# Mutating a minibinder against phosphoglycolate phosphatase

The target is phosphoglycolate phosphatase from Alphaproteobacteria.

Target sequence: MRAILRAVLFDLDGTLIHSLPDLVAAVNRMLAAEGRPALESEAIKAMVGDGADALVSRAFAASGGLPGPEVGPYLDRFMADYEPRSAETTRPWPGVVETLEELRRRGLALAVCTNKPRAATHEVLGALGLAEYFHVVVASDDAPAIKPDPAHVRVILERLGVSADAAVMVGDSINDILSARRAGVRSVALSFGYAHGPVEALGADRVIHRFDQLPDALADLYP

Starting binder: MDEAERAYLRAFVRWFFEEEPEGLSRPPTDEEVERVAAYMMFRYPSEISLPKDDLKEVIRELRR

Predicted starting complex, target first:
Amino acid sequence: MRAILRAVLFDLDGTLIHSLPDLVAAVNRMLAAEGRPALESEAIKAMVGDGADALVSRAFAASGGLPGPEVGPYLDRFMADYEPRSAETTRPWPGVVETLEELRRRGLALAVCTNKPRAATHEVLGALGLAEYFHVVVASDDAPAIKPDPAHVRVILERLGVSADAAVMVGDSINDILSARRAGVRSVALSFGYAHGPVEALGADRVIHRFDQLPDALADLYP
Amino acid sequence: MDEAERAYLRAFVRWFFEEEPEGLSRPPTDEEVERVAAYMMFRYPSEISLPKDDLKEVIRELRR
């Protein structure tokens, strides 16, 4: 029997939400607190996607090196500053809310699969009114390893009771596509997220250029 | 690194040399490989997670 689509998994930053401006502001507040010059938005964009500790480490490396022996204290301060401000300018990409409503109407289980820390993930989803759409949220703290390890995807599938061939991962980066592939889950890549380079090189099963194209791309994968 | 990850990296390196506005318009010389690899790792850390020697080998493969 052919699989029927039952679940759609979403990356957060660069996929559901345009969060880069708030991330840039938070990175540059962190750097300013240490007397460091601001980094450009495009430089910070290239640092996003491998978790908050990587973002903090990379920002300091690009601006004079880590000020102390361990990243932990700086990560803690960055997160304490960022979390309450994570939705100041952050908004869903055009078409996200309408598309999530449509997928919910189709009876699909929806999940978030993000390398963003748990507290910030829930803060931004709550502030934007998006939390209600998702049956499962797996953040960086919620699985044994972050993307591109398949652990996030596998935790979601287990919690939903859904087989890999009945789920699709939607994301904007190689982390999303590889984590899905490694879990046996099909993927849709977005061309308008934060990854650099050609979207077709990601190796997703489909590519979309507007979020509202997602329902048709899913129908193509599950005719 | 698995096959899919290597395939992506190879495509990204090709993109860098052919399409990225601040990249070289041609494959780097042997002398340039060290500097280009260091630049790529600095500029695109979320795209390039390999050790520098592995990245240099991919760059050399593309130049062939």

All structures and effects described here are a model's predictions, plausible but untested by experiment.

## Step 1

What does D2→Q/E5→Y/P45→W do to the starting binder?

Result: It is predicted to destabilize the complex greatly. Originally, binder D2 and E5 form salt bridges with target R182, while binder loop residue P45 rests against target A46, M47 and R58. The variant cannot be placed reliably. Lost charge or added bulk could be responsible, and the starting design remains the current lead.

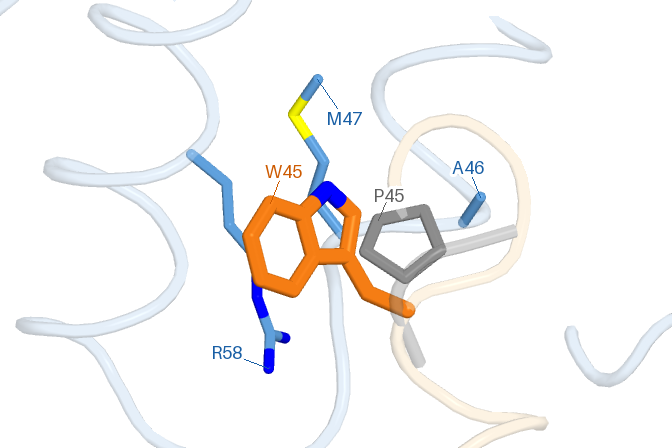
P45→W beside target A46, M47 and R58, with the old side chain gray, the new one orange and target residues blue. Dashes in these pictures mark polar contacts in a single prediction; a bond that most other predictions lack is treated as absent in the text.

## Step 2

How does E5→K/W15→Y/E47→R fare?

Result: This is a far poorer predicted binder, with no dependable docking position. Binder E5 normally pairs with target R182, W15 covers target G197 and P198, and E47 hydrogen-bonds to the backbone of target H196. Lysine facing R182 probably brings repulsion, though the mutations cannot be judged separately.

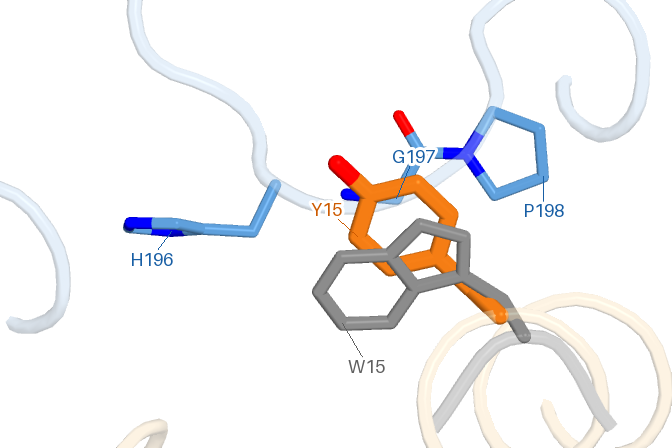
W15→Y, with the variant overlaid on the earlier pose, near target H196, G197 and P198.

## Step 3

What follows from E22→P/F42→L?

Result: The modelled interaction gets stronger, and this variant becomes the current lead. In the binder's second helix, F42 touches target A62, whereas leucine reaches A61 too, perhaps fitting these small side chains better. Binder loop position 22 makes no lasting target contact either way, but proline might stiffen it, so either mutation could contribute. Binder W15 also gains contact with target H196, while binder Y8 loses its hydrogen bond to that residue's backbone.

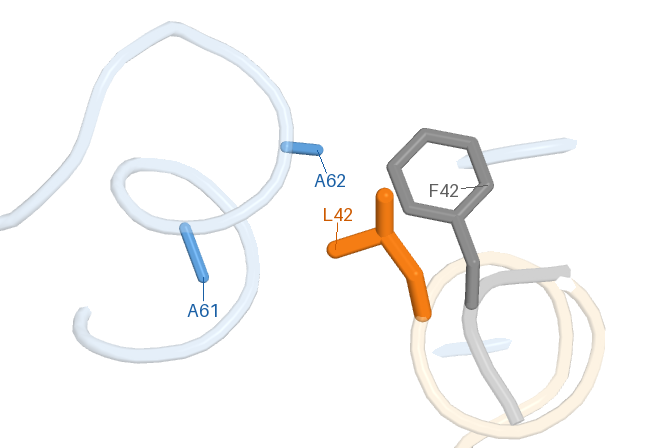
F42→L next to target A61 and A62.

## Step 4

How does the current lead respond to R6→G/P45→Y?

Result: The modelled interaction gets much weaker. Binder Y45 meets target A46, M47 and R58 as proline does, but neighboring S46 loses its hydrogen bond to the target's M47 backbone, despite small gains elsewhere. Binder position 6 has no persistent target contact. The ring may distort the loop, or glycine may loosen the first helix.

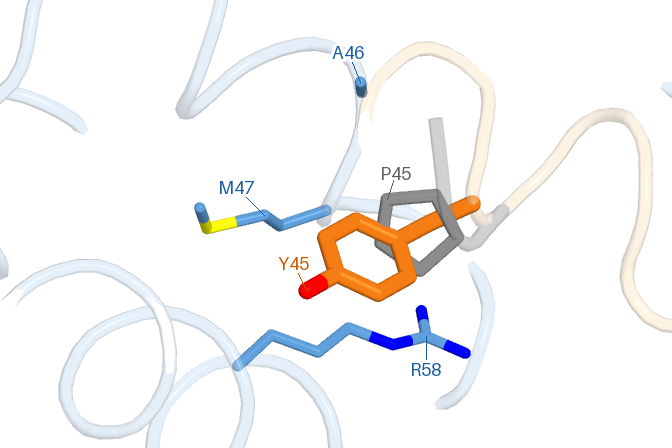
P45→Y with target A46, M47 and R58.

## Step 5

What happens with L42→V/P45→I?

Result: The pair is predicted to destabilize the complex severely. The shorter valine gives up leucine's contacts with target A61 and A62, and isoleucine keeps only target R58 among proline's partners. Binder S46 again loses its bond to the target's M47 backbone. Both new side chains branch close to the backbone, which may make them awkward fits here.

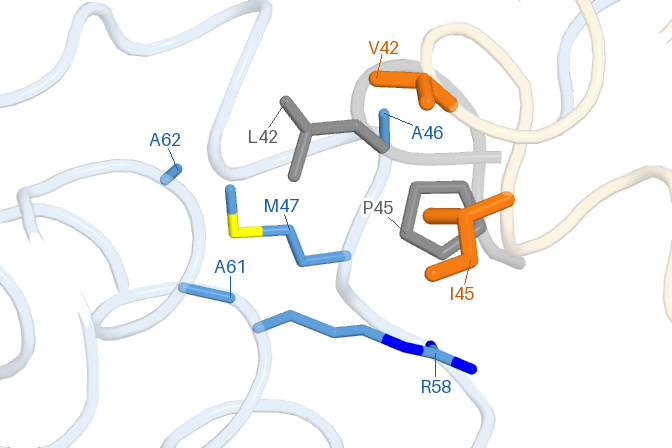
L42→V/P45→I near target A46, M47, R58, A61 and A62.

## Step 6

What is the effect of A4→L/F12→Y?

Result: The variant is a poorer predicted binder. Both positions lie in the binder's first helix. Leucine adds target L178 to alanine's contact with R181, while tyrosine keeps target G197 but loses phenylalanine's contact with H196. The added hydroxyl may shift the ring, although leucine could also be at fault.

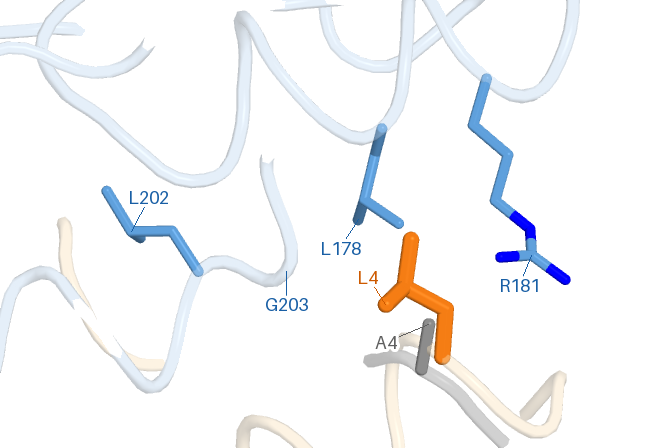
A4→L among target L178, R181, L202 and G203.

## Step 7

What does R64→Q do?

Result: The modelled interaction is essentially unchanged. This residue ends the binder chain, and neither side chain engages the target consistently. The current lead keeps arginine.

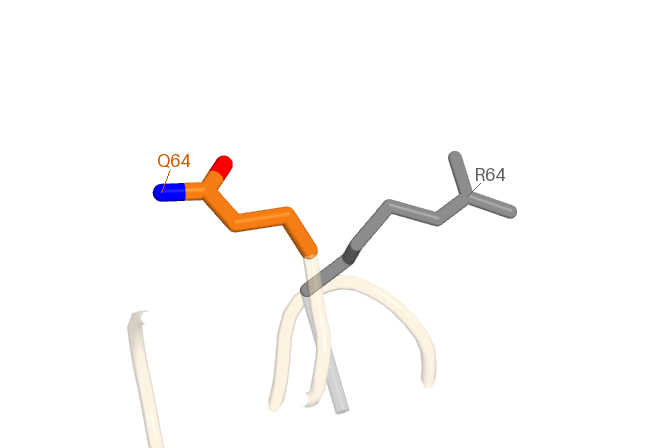
R64→Q, with no target residue near enough to draw.

## Step 8

How does I48→L fare?

Result: It is predicted to stabilize the complex and joins the current lead. Neither side chain at this binder loop position holds a contact with the target. However, neighboring E47 gains a further hydrogen bond to target H196, while binder W15 loses touch with that histidine. The benefit is presumably indirect, perhaps through the loop's shape.

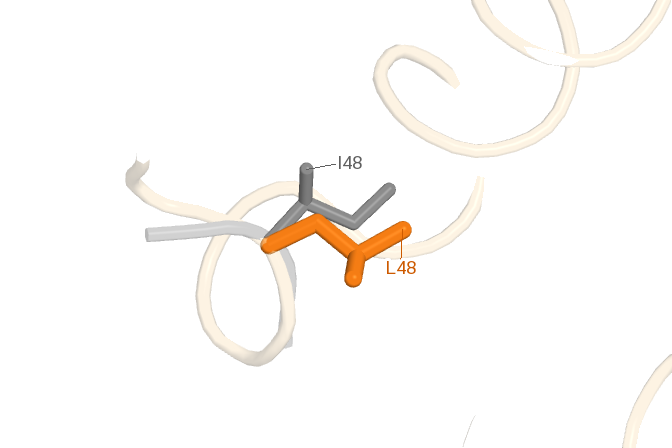
I48→L, with no target residue close enough to show.

## Step 9

What does R64→Q do with L48 in place?

Result: Predicted binding stays about level. The binder's end still makes no lasting target contact. A backbone hydrogen bond appears between binder P45 and target R58 without evident benefit, and the mutation is not kept.

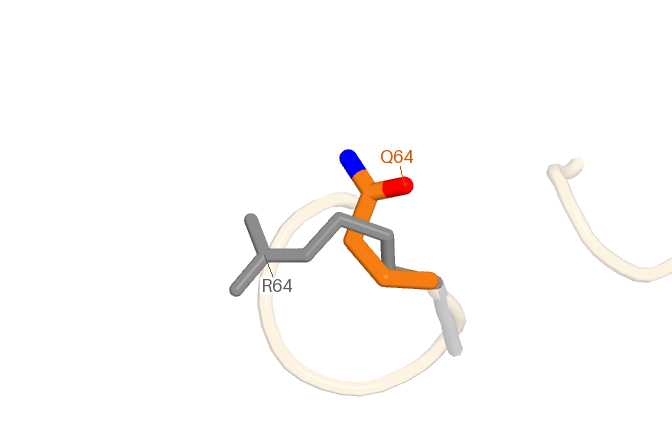
R64→Q, again with no target residue in drawing range.

## Step 10

What comes of D2→W/E5→Y/E47→Q?

Result: The modelled interaction gets weaker. Binder W2 and Y5 forfeit the salt bridges to target R182, although Y5 still lies against target L178 and binder M1 now touches R182. Binder Q47 stays against target H196 but loses glutamate's hydrogen bonds to it and contact with target A195. Nonpolar contact apparently fails to replace these polar links.

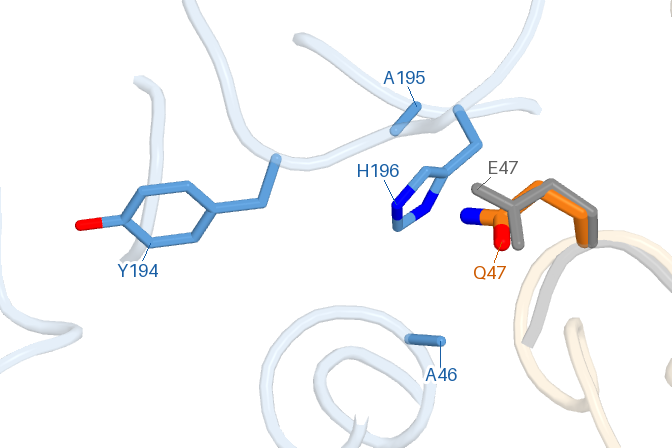
E47→Q near target A46, Y194, A195 and H196.

## Step 11

How does E5→A/S46→F/E47→D compare with the current lead?

Result: It is a poorer predicted binder. Alanine only grazes target L178 and R182, losing the salt bridge. Binder F46 keeps the backbone-to-backbone bond with target A46 and spreads over target V48, G49, D50, S173 and N175. Yet it lacks serine's hydroxyl, which bonds to target R58 and the backbone of A46, M47 and V48. Binder D47 preserves the hydrogen bonds to target H196, so positions 5 and 46 are the likelier causes.

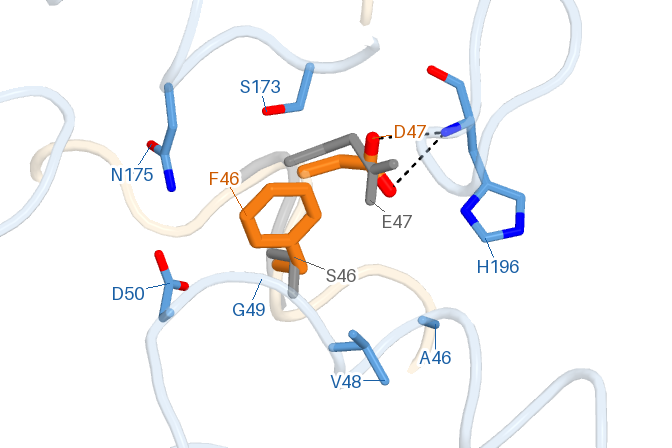
S46→F/E47→D with target A46, V48, G49, D50, S173, N175 and H196.

## Step 12

What happens when D2→E/E5→D exchanges the two acids?

Result: The modelled interaction gets far weaker. The charge is unchanged, yet neither binder residue keeps its salt bridge with target R182, and the shorter D5 scarcely reaches target L178. This arginine seems to need carboxylates at the proper distance, so side-chain length probably matters along with charge.

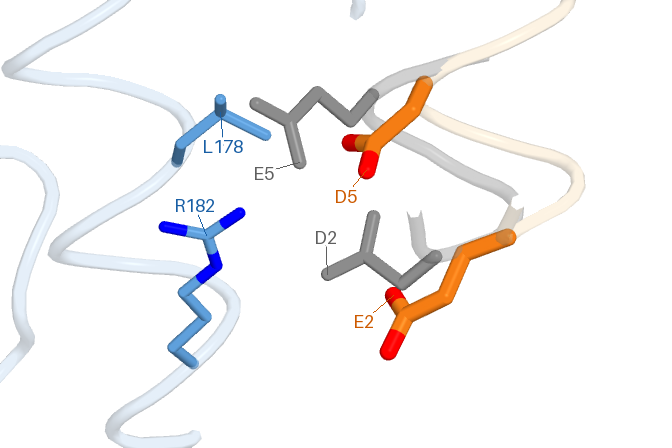
D2→E/E5→D beside target L178 and R182.

## Step 13

What is the effect of Y8→I/S49→D?

Result: The mutations are predicted to destabilize the complex sharply, leaving its arrangement uncertain. In the current lead, binder Y8 nestles against the hydrophobic target residues I174, A201 and L202, and isoleucine may be too short to replace it. Binder S49 skims target D50 and R58, so aspartate there might also be repelled by D50.

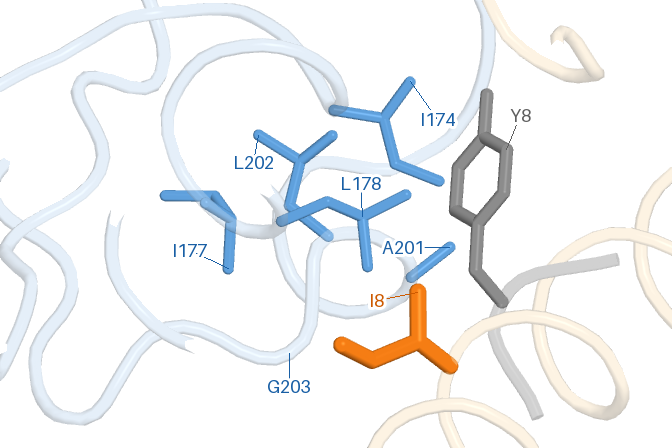
Y8→I among target I174, I177, L178, A201, L202 and G203.

## Step 14

What does W15→Y do alone?

Result: It yields a poorer predicted binder. Tyrosine still lies over target G197 and P198, but binder E47 loses a hydrogen bond to target H196. Glycine and proline expose a surface well suited to an aromatic face, and tryptophan's broader ring system probably covers it better.

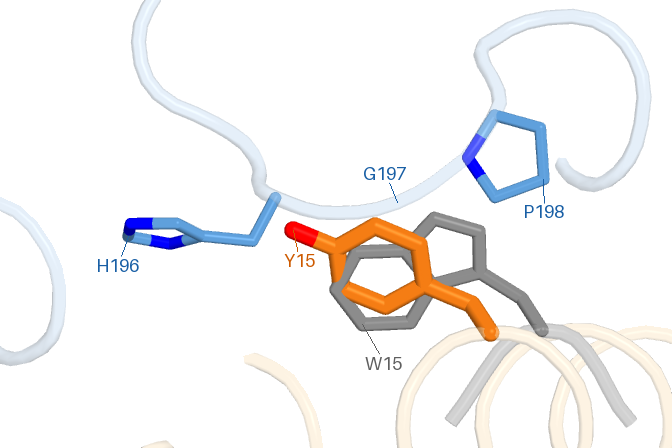
W15→Y against target H196, G197 and P198.

## Step 15

How does F12→L fare?

Result: The modelled interaction gets much weaker. Binder F12 lies against target H196 and G197, which leucine only brushes. This single mutation suggests that hydrophobicity is not enough and that the target loop favors phenylalanine's flat, longer side chain.

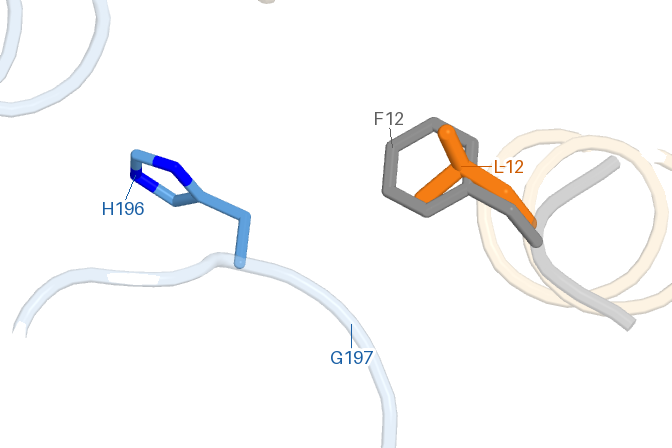
F12→L next to target H196 and G197.

## Step 16

What follows from Y8→V?

Result: The variant is a far poorer predicted binder, and no trustworthy pose emerges. Valine probably cannot span target I174, A201 and L202 as the binder's tyrosine does. This agrees with step 13 and shows that changing position 8 alone can undo the modelled complex.

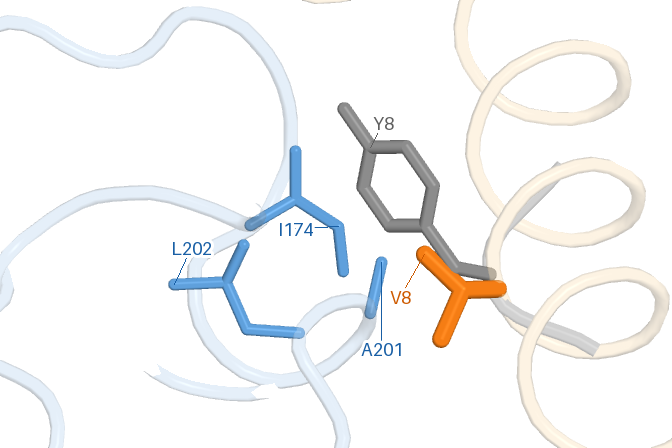
Y8→V, with the variant superimposed on the earlier pose, near target I174, A201 and L202.

## Step 17

What does A4→G/P45→M/E47→S do?

Result: It is predicted to stabilize the complex and becomes the current lead. Binder M45 keeps proline's contacts with target A46, M47 and R58. Binder S47 still touches target H196 and bonds to its backbone, but loses glutamate's other bond to it and the contact with target A195. Binder G4 only skims target L178 and R181, and binder E5 loses contact with L178.

Meanwhile, binder S46 and S49 gain hydrogen bonds to target D50. Flexible methionine and a smaller, uncharged residue 47 may let the loop settle closer to this acid, but no mutation can be credited individually.

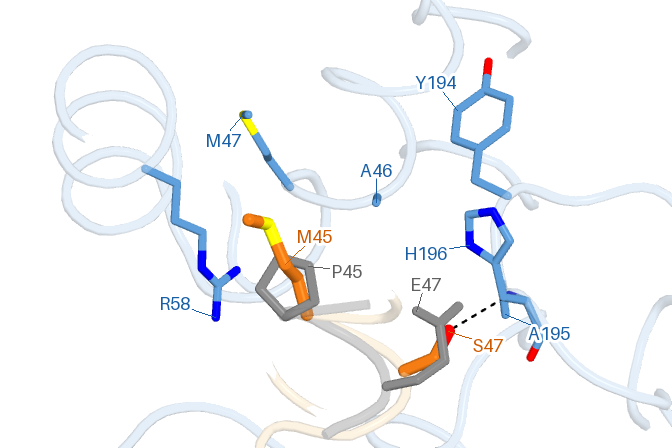
P45→M/E47→S with target A46, M47, R58, Y194, A195 and H196.

## What the target wants from a binder

The best design carries A4→G/E22→P/F42→L/P45→M/E47→S/I48→L. It is a far better predicted binder than the starting design, and its interface is modelled with confidence.

Final binder: MDEGERAYLRAFVRWFFEEEPPGLSRPPTDEEVERVAAYMMLRYMSSLSLPKDDLKEVIRELRR

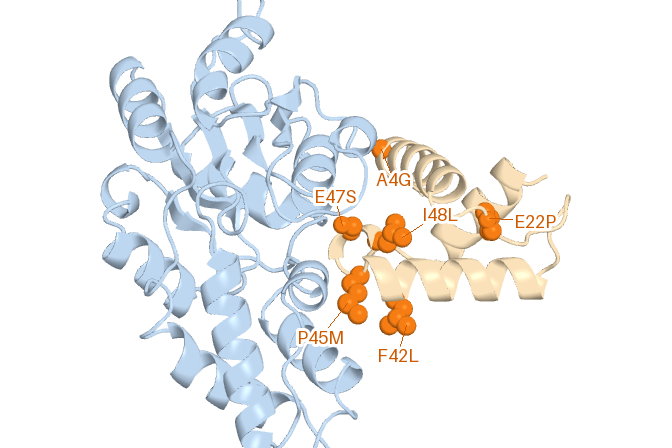
The whole final complex, with the target pale blue, the binder pale orange and side chains that differ from the start as orange spheres.

The predictions favor an aromatic face on the binder's first helix: Y8 against target I174, A201 and L202, F12 against target G197, and W15 over target G197 and P198. Single mutations to smaller residues weaken modelled binding at each position. They also favor acids nearby, with binder D2 and E5 reaching target R182. In the final model, binder E3 pairs with target R181 as well.

In the binder's loop, the predictions favor small hydrogen-bonding side chains: S46 for the target's A46–V48 backbone, D50 and R58, S47 for the target's H196 backbone, and S49 for target D50. Leucine is preferred to isoleucine at binder position 48. L42 and M45 also appear suitable, although neither is tested alone.

The predictions argue against shrinking the first helix's aromatics, or removing, reversing or exchanging the acids facing target R182. Less certainly, because the evidence comes from combined mutations, they disfavor valine at binder position 42, aromatic residues or isoleucine at 45, and phenylalanine in place of S46.